Engineer: The target is riboflavin synthase: MFTGIVQGVATIDNLVVEPGLSSFTIRFPDDQIQDVSIGASVAINGTCLTVTRQEGNRLFFDAMQETLRATTLGDLKTGDRVNFERAARIGDEIGGHLLSGHIHTTADIVSIDRPENNCTLEFEVPESWARYLFPKGYIAINGCSLTIGEVRENRFNVYLIPETLRATTFGDVSVGDRVNIEVDSQTQTIVDTLARMGYDRPAS

The starting design is a nanobody: QVQLVETGGGLVQPGGSLRLSCTASGFTGIILVMTWYRQAPGKQRELVAVIIVSLDLTNYTDSVRGRFTISRDNTKNMVYLQMNSLKPEDTAVYYCNVNFLDSWGQGTQVTVSS

The predicted pose of the binder on its target:
Amino acid sequence: MFTGIVQGVATIDNLVVEPGLSSFTIRFPDDQIQDVSIGASVAINGTCLTVTRQEGNRLFFDAMQETLRATTLGDLKTGDRVNFERAARIGDEIGGHLLSGHIHTTADIVSIDRPENNCTLEFEVPESWARYLFPKGYIAINGCSLTIGEVRENRFNVYLIPETLRATTFGDVSVGDRVNIEVDSQTQTIVDTLARMGYDRPAS
Amino acid sequence: QVQLVETGGGLVQPGGSLRLSCTASGFTGIILVMTWYRQAPGKQRELVAVIIVSLDLTNYTDSVRGRFTISRDNTKNMVYLQMNSLKPEDTAVYYCNVNFLDSWGQGTQVTVSS
């Protein structure tokens, strides 16, 4: 389980690409992973991955074809920066919301507005995912728990404060970049329940 | 802790009308859907009406379509059920609900008898 409070930014040190498998060597800030174990879960841009090996401040992960297709992990290159969060422990504070680390879809950044000490990002999701977007609802973007601002069709925005820009990769994004999306599980359950019951459409 | 309070029930003759009200308090998060259910003696609780808040879309079980109207107050966490052309088979305890949560009020009794 994750909370969407990004613990820091890590760097892709090495990437070995094979058919249906990518092996990532990811370099972490020295003080963030000293007590991590082989088999521990780490969210990388919101994608739950399992530590397969550790060498100093480097953790190794494998991503199978399904993960590479479903997330932005398949786009990563050596030198790329990623958000990370280590799995929550029993008794940890929840500063964001509950996340599984299973990415539902990806979105494109379609506009960036940076007035003074603020940043507004606008995203476009696939149309089939728009039904899970609600103003003031939660969303996880590259593993960062955020509150949705405005929604119009399959687009939404978020308002980022300076702390979020410093602590995450969002300070360095460009229009056209893809991001991982995990929708709020409570919202998804409600919407899917309505659809399953046939109540999400006007009566005929 | 969510608290749901239903009011407006009573005894009415067949063909009559009642307006039920529900206040939701203590809710954290956003309200996406508000619903009315009913439970007749010895029967399972059944969904009667739905309003999807974000779409302002209403829907009904077949047995009440055209007779009942669900609505809400946009400025409050209140939902209403206007019940017209009441029939004896509408006799039940009526409950409101938010977001399909397993949290229920005491309900309000509607009795339709001649």
């Amino acid at each position: 389980m994750f909370t969407g409070i990004v613990q820091g930014v890590a760097t892709i040190d090495n990437l070995v690409v094979e058919p249906g498998l990518s092996s990532f060597t990811i370099r972490f800030p020295d003080d963030q992973i000293q007590d991590v174990s082989i088999g521990a879960s780490v969210a990388i841009n919101g994608t739950c991955l399992t530590v397969t090996r550790q060498e100093g401040n480097r953790l190794f992960f494998d991503a199978m074809q399904e993960t590479l297709r479903a997330t932005t992990l398949g786009d990563l290159k050596t030198g790329d920066r990623v958000n990370f969060e280590r799995a929550a422990r029993i008794g940890d504070e929840i500063g964001g919301h509950l996340l599984s680390g299973h990415i539902h879809t990806t979105a494109d950044i379609v506009s960036i507005d940076r007035p003074e000490n603020n940043c507004t990002l606008e995203f476009e999701v696939p149309e089939s995912w728009a039904r899970y977007l609600f103003p003031k609802g939660y969303i996880a973007i590259n593993g960062c728990s955020l509150t949705i601002g405005e929604v119009r069709e399959n687009r939404f925005n978020v308002y980022l404060i300076p702390e979020t820009l410093r602590a995450t990769t969002f300070g360095d994004v460009s229009v056209g970049d893809r991001v991982n999306i995990e929708v709020d599980s409570q919202t998804q359950t409600i919407v899917d329940t309505l659809a399953r019951m046939g109540y999400d459409r006007p009566a005929s | 802790q969510v608290q749901l309070v239903e009011t407006g029930g009573g005894l009415v003759q067949p063909g009559g009308s009642l307006r039920l009200s529900c206040t939701a308090s203590g809710f954290t998060g956003i309200i996406l859907v508000m619903t009315w259910y009913r439970q007749a003696p010895g029967k399972q609780r059944e969904l009667v009406a739905v309003i999807i808040v974000s779409l302002d879309l209403t829907n009904y079980t077949d047995s009440v379509r055209g007779r009942f109207t669900i609505s809400r107050d946009n400025t409050k966490n209140m939902v209403y059920l206007q019940m017209n052309s009441l029939k004896p088979e509408d006799t039940a305890v009526y409950y409101c609900n938010v977001n399909f949560l397993d949290s229920w009020g005491q309900g309000t009794q509607v009795t339709v008898s001649s």

How does it sit on the target?

Analyst: Every structure here, like every gain, loss or tie, is computed rather than measured. Numbering is sequential along each chain, with no antibody scheme.

In CDR1, I30 lies against target K136 and G137, L32 against target F134, T187 and I190, and V33 against that same I190. In CDR3, N99 and F100 meet the target helix bearing I190, T193 and L194. In CDR2, I52 touches target L194 and S54 touches target F134, while V50, L57 and N59, with framework L47, line the target loop from Y199 to P202.

Engineer: Each round edits the best binder so far, the parent sequence. How would binding shift with L to M at position 55?

Analyst: It would probably strengthen, so M55 is carried forward. L55 has no steady contact with the target, whereas methionine grazes target D200. Its flexible side chain may fit the loop's edge better, though so light a touch explains little.

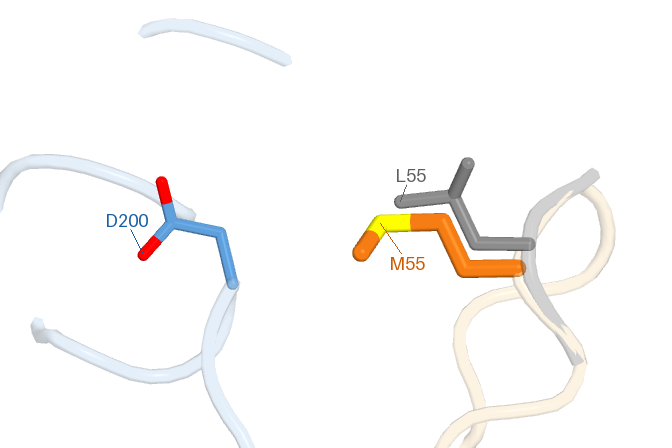
L to M at position 55 near target D200, with the old side chain gray, the new one orange and the target blue. In every panel, a dashed line is a polar contact in that particular model; a bond that most other predictions lack is treated as absent in the text.

Engineer: I only have budget for improvements. Does L to V at position 57 qualify?

Analyst: It doesn't; predicted binding is about flat, and L57 stays. Leucine rests against target R201 and P202. The shorter valine keeps only P202, while binder I52 picks up target D200, so the loss and gain may cancel.

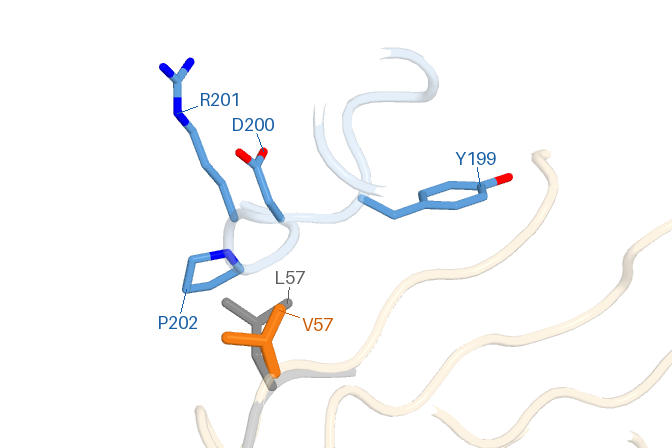
L to V at position 57, with target Y199, D200, R201 and P202.

Engineer: What happens to affinity with V to Y at position 50?

Analyst: Predicted affinity falls sharply, and the edit is dropped. V50 sits against target Y199, but with tyrosine the binder cannot be placed reliably. The large ring probably needs more room than this spot offers.

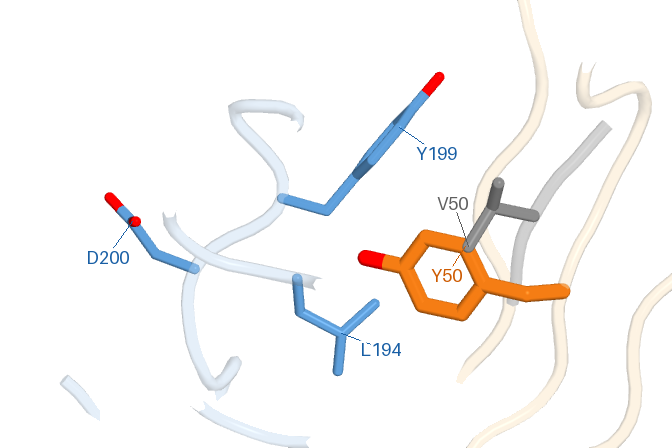
V to Y at position 50, with target L194, Y199 and D200.

Engineer: I need a binder at least as good as the parent sequence. Does L to R at position 32 clear that bar?

Analyst: No, it is predicted to fall far short. L32 covers a largely nonpolar patch formed by target F134, T187 and I190, and the arginine variant has no dependable binding arrangement. Burying a charge there is likely costly, so leucine stays.

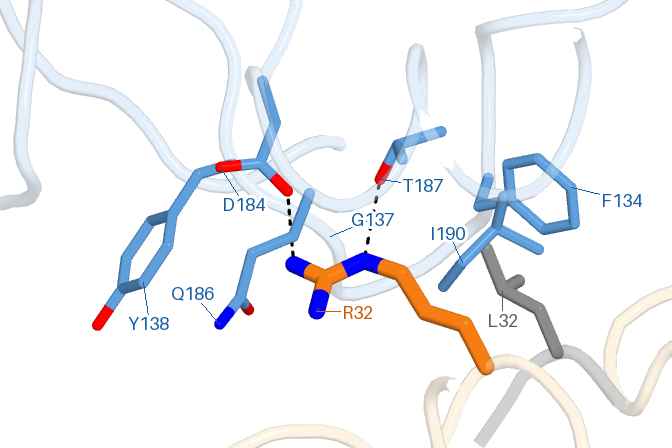
L to R at position 32, with target residues including F134, T187 and I190.

Engineer: Does F to M at position 100 make a stronger binder or a weaker one?

Analyst: A weaker one, by prediction, so F100 remains. Its ring lies across target I190, T193 and L194, while the methionine variant's placement is uncertain. Both side chains are hydrophobic, which suggests that the ring's broad, rigid face matters against this helix.

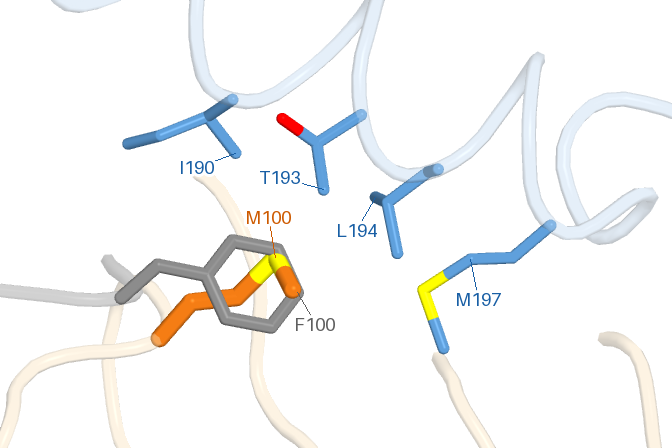
F to M at position 100, with target I190, T193, L194 and M197.

Engineer: How would binding shift if the binder took on L to Q at position 101?

Analyst: It would probably not shift much, and the parent sequence keeps L101. Neither side chain holds a steady contact with the target, which may be why this CDR3 position accepts a polar replacement.

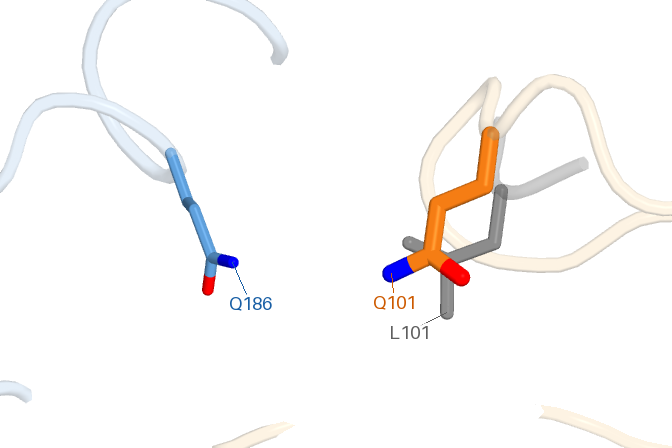
L to Q at position 101, with target Q186.

Engineer: Does N to G at position 99 qualify for my improvements budget?

Analyst: It doesn't; computed binding goes down steeply, and N99 stays. Asparagine leans on target I190, and with glycine no trustworthy complex emerges. Losing the side chain may both remove that support and loosen CDR3 beside binder F100.

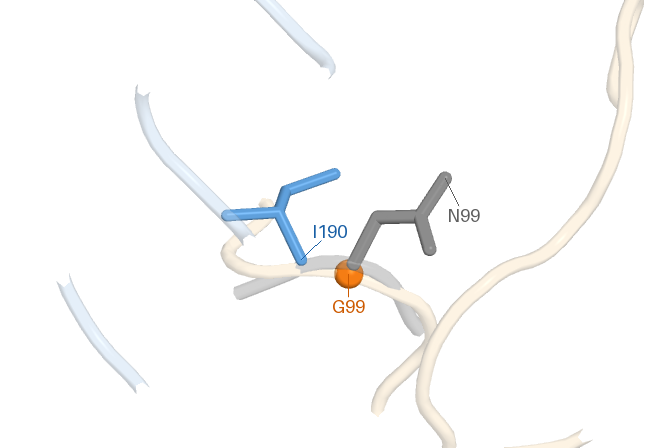
N to G at position 99, with the variant overlaid on the parent sequence's pose near target I190.

Engineer: What happens to affinity when L to F at position 57 is introduced?

Analyst: Modelled affinity falls, so the edit is set aside. Phenylalanine keeps leucine's contacts with target R201 and P202 and adds Y199 and D200, while binder F100 gains target M197. The contacts don't explain the decline; touching more of the target is no guarantee of improvement.

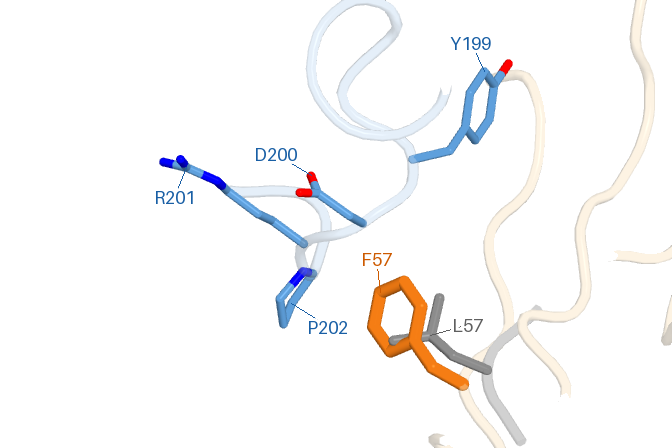
L to F at position 57, with target Y199, D200, R201 and P202.

Engineer: Is the variant with L to R at position 57 at least as good as the parent sequence?

Analyst: Yes, and it is predicted to surpass it, so R57 joins M55. Where leucine rests against target R201 and P202, arginine only brushes D200 and R201, and binder F100 gains target M197. A positive charge near the acidic D200 may help, but that is an inference, with no salt bridge evident.

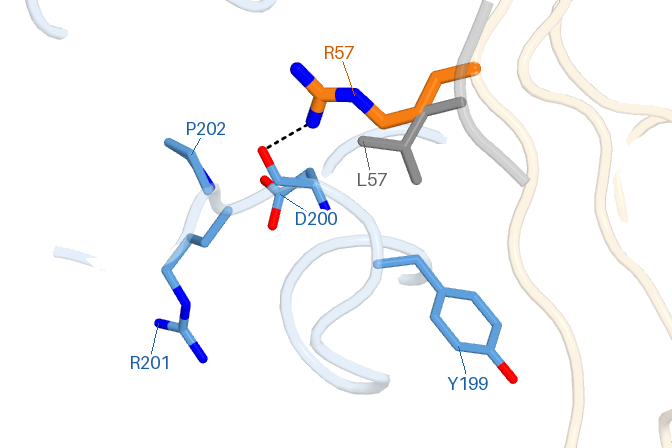
L to R at position 57, with target Y199, D200, R201 and P202.

Engineer: Which better describes the variant with N to L at position 59, stronger or weaker?

Analyst: Much weaker in the predictions, so N59 is kept. Asparagine lies against target Y199, whereas the leucine variant finds no convincing placement. The two are similar in size, so the loss of the amide's hydrogen-bonding ability is a plausible cause.

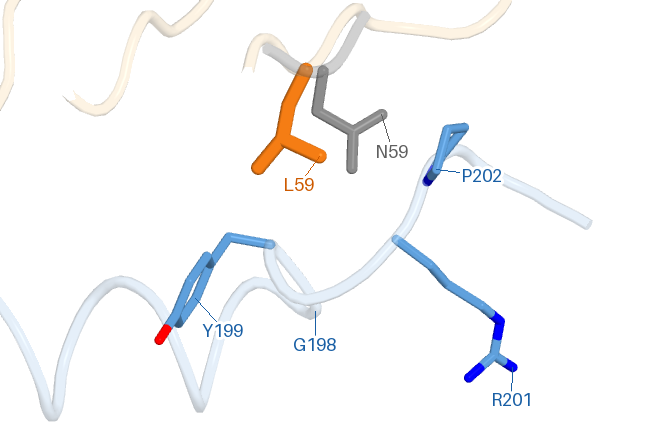
N to L at position 59, with target G198, Y199, R201 and P202.

Engineer: How would binding shift with V to I at position 50?

Analyst: It would probably strengthen greatly, and I50 enters the parent sequence. Like valine, isoleucine meets target Y199. That tyrosine loses its contact with binder L47 but gains one with binder R57 and a hydrogen bond from binder N59. Binder I30 also reaches target F134. One extra carbon seems to improve the fit around Y199 without the crowding suspected for tyrosine at position 50.

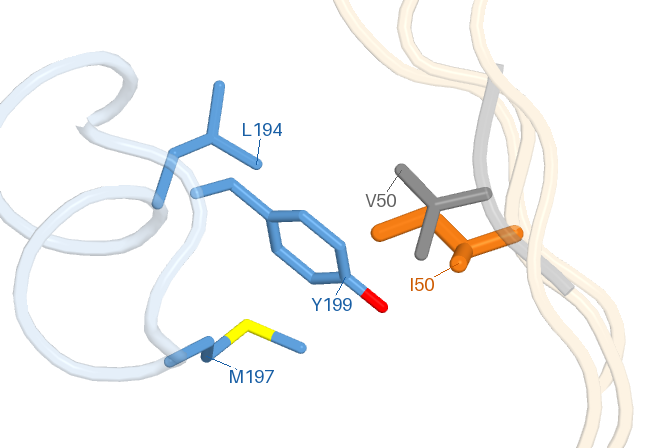
V to I at position 50, with target L194, M197 and Y199.

Engineer: Does S to Y at position 54 qualify as an improvement?

Analyst: It doesn't; expected binding is about level, so S54 stays. Serine touches target F134, and tyrosine keeps that contact while adding target L194. There appears to be room for a ring here, but little reward for it.

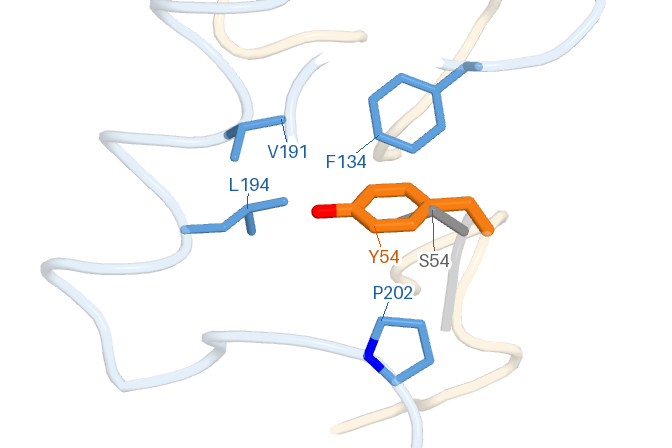
S to Y at position 54, with target F134, V191, L194 and P202.

Engineer: What happens to affinity with R to G at position 57?

Analyst: Predicted affinity falls, and R57 is retained. In this round's parent sequence, arginine lies against target Y199 and A203 and hydrogen-bonds to the backbone of target R201. Glycine keeps none of these contacts, which likely accounts for the drop.

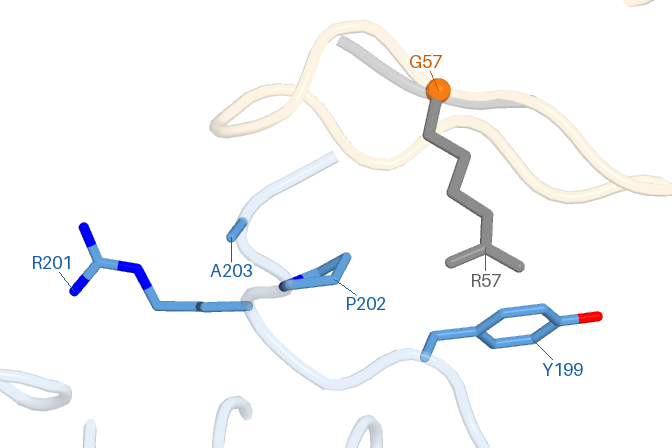
R to G at position 57, with target Y199, R201, P202 and A203.

Engineer: Does N to Y at position 99 clear the bar set by the parent sequence?

Analyst: No, its computed binding falls far short, so N99 stays. Both residues contact target I190, leaving the loss unexplained. Since glycine also fares badly, this position may depend on asparagine's particular size and polarity.

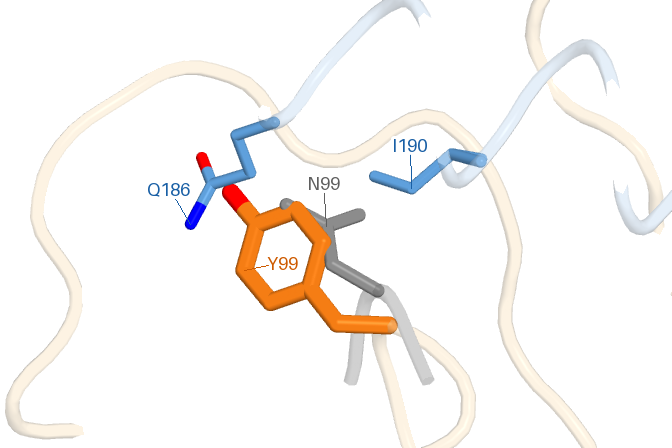
N to Y at position 99, with target Q186 and I190.

Engineer: Is the binder stronger or weaker with I to S at position 30?

Analyst: It is predicted to be far weaker, and I30 is kept. Isoleucine spans target F134, K136 and G137. Serine trades those contacts for a hydrogen bond to the backbone of target P135, apparently poor compensation for the lost nonpolar surface.

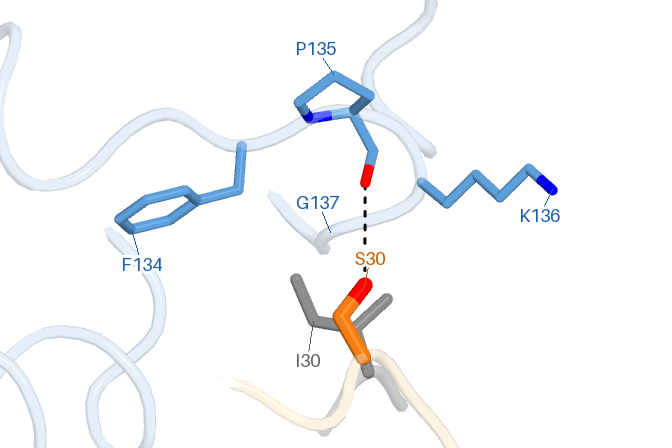
I to S at position 30, with target F134, P135, K136 and G137.

Engineer: Which design is best overall?

Analyst: The one combining V to I at position 50, L to M at position 55 and L to R at position 57. It is predicted to bind far better than the start, and its interface is modelled with confidence: QVQLVETGGGLVQPGGSLRLSCTASGFTGIILVMTWYRQAPGKQRELVAIIIVSMDRTNYTDSVRGRFTISRDNTKNMVYLQMNSLKPEDTAVYYCNVNFLDSWGQGTQVTVSS

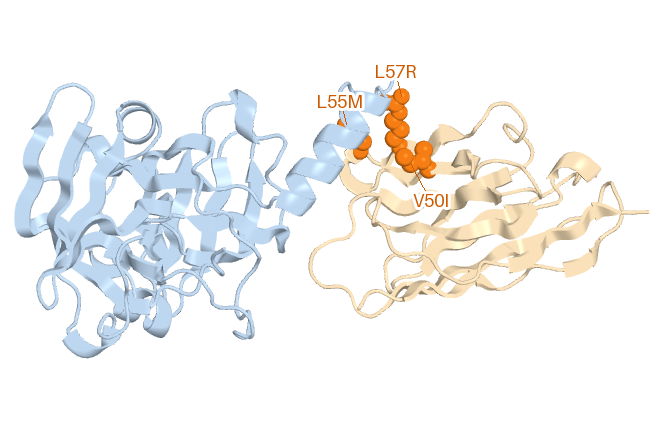
The whole final complex, with the target pale blue, the binder pale orange and the side chains that differ from the start as orange spheres.

Engineer: What does this target want from a binder?

Analyst: The predictions favor hydrophobic cover over target F134 and the helix from I190 to M197: aliphatic side chains at binder positions 30 and 32, and an aromatic ring at 100, with asparagine beside it at 99. Around target Y199, they favor a binder with isoleucine at 50, methionine at 55, a hydrogen-bonding asparagine at 59, and arginine at 57 reaching the loop's backbone. Binder positions 54 and 101 each tolerate the one replacement tried, without benefit.

The predictions argue against a positive charge at 32, a small polar residue at 30, methionine at 100, leucine at 59, aromatic rings at 50, 57 or 99, and glycine at 57 or 99. They favor side chains matched in size and polarity to each spot over those that simply add contacts.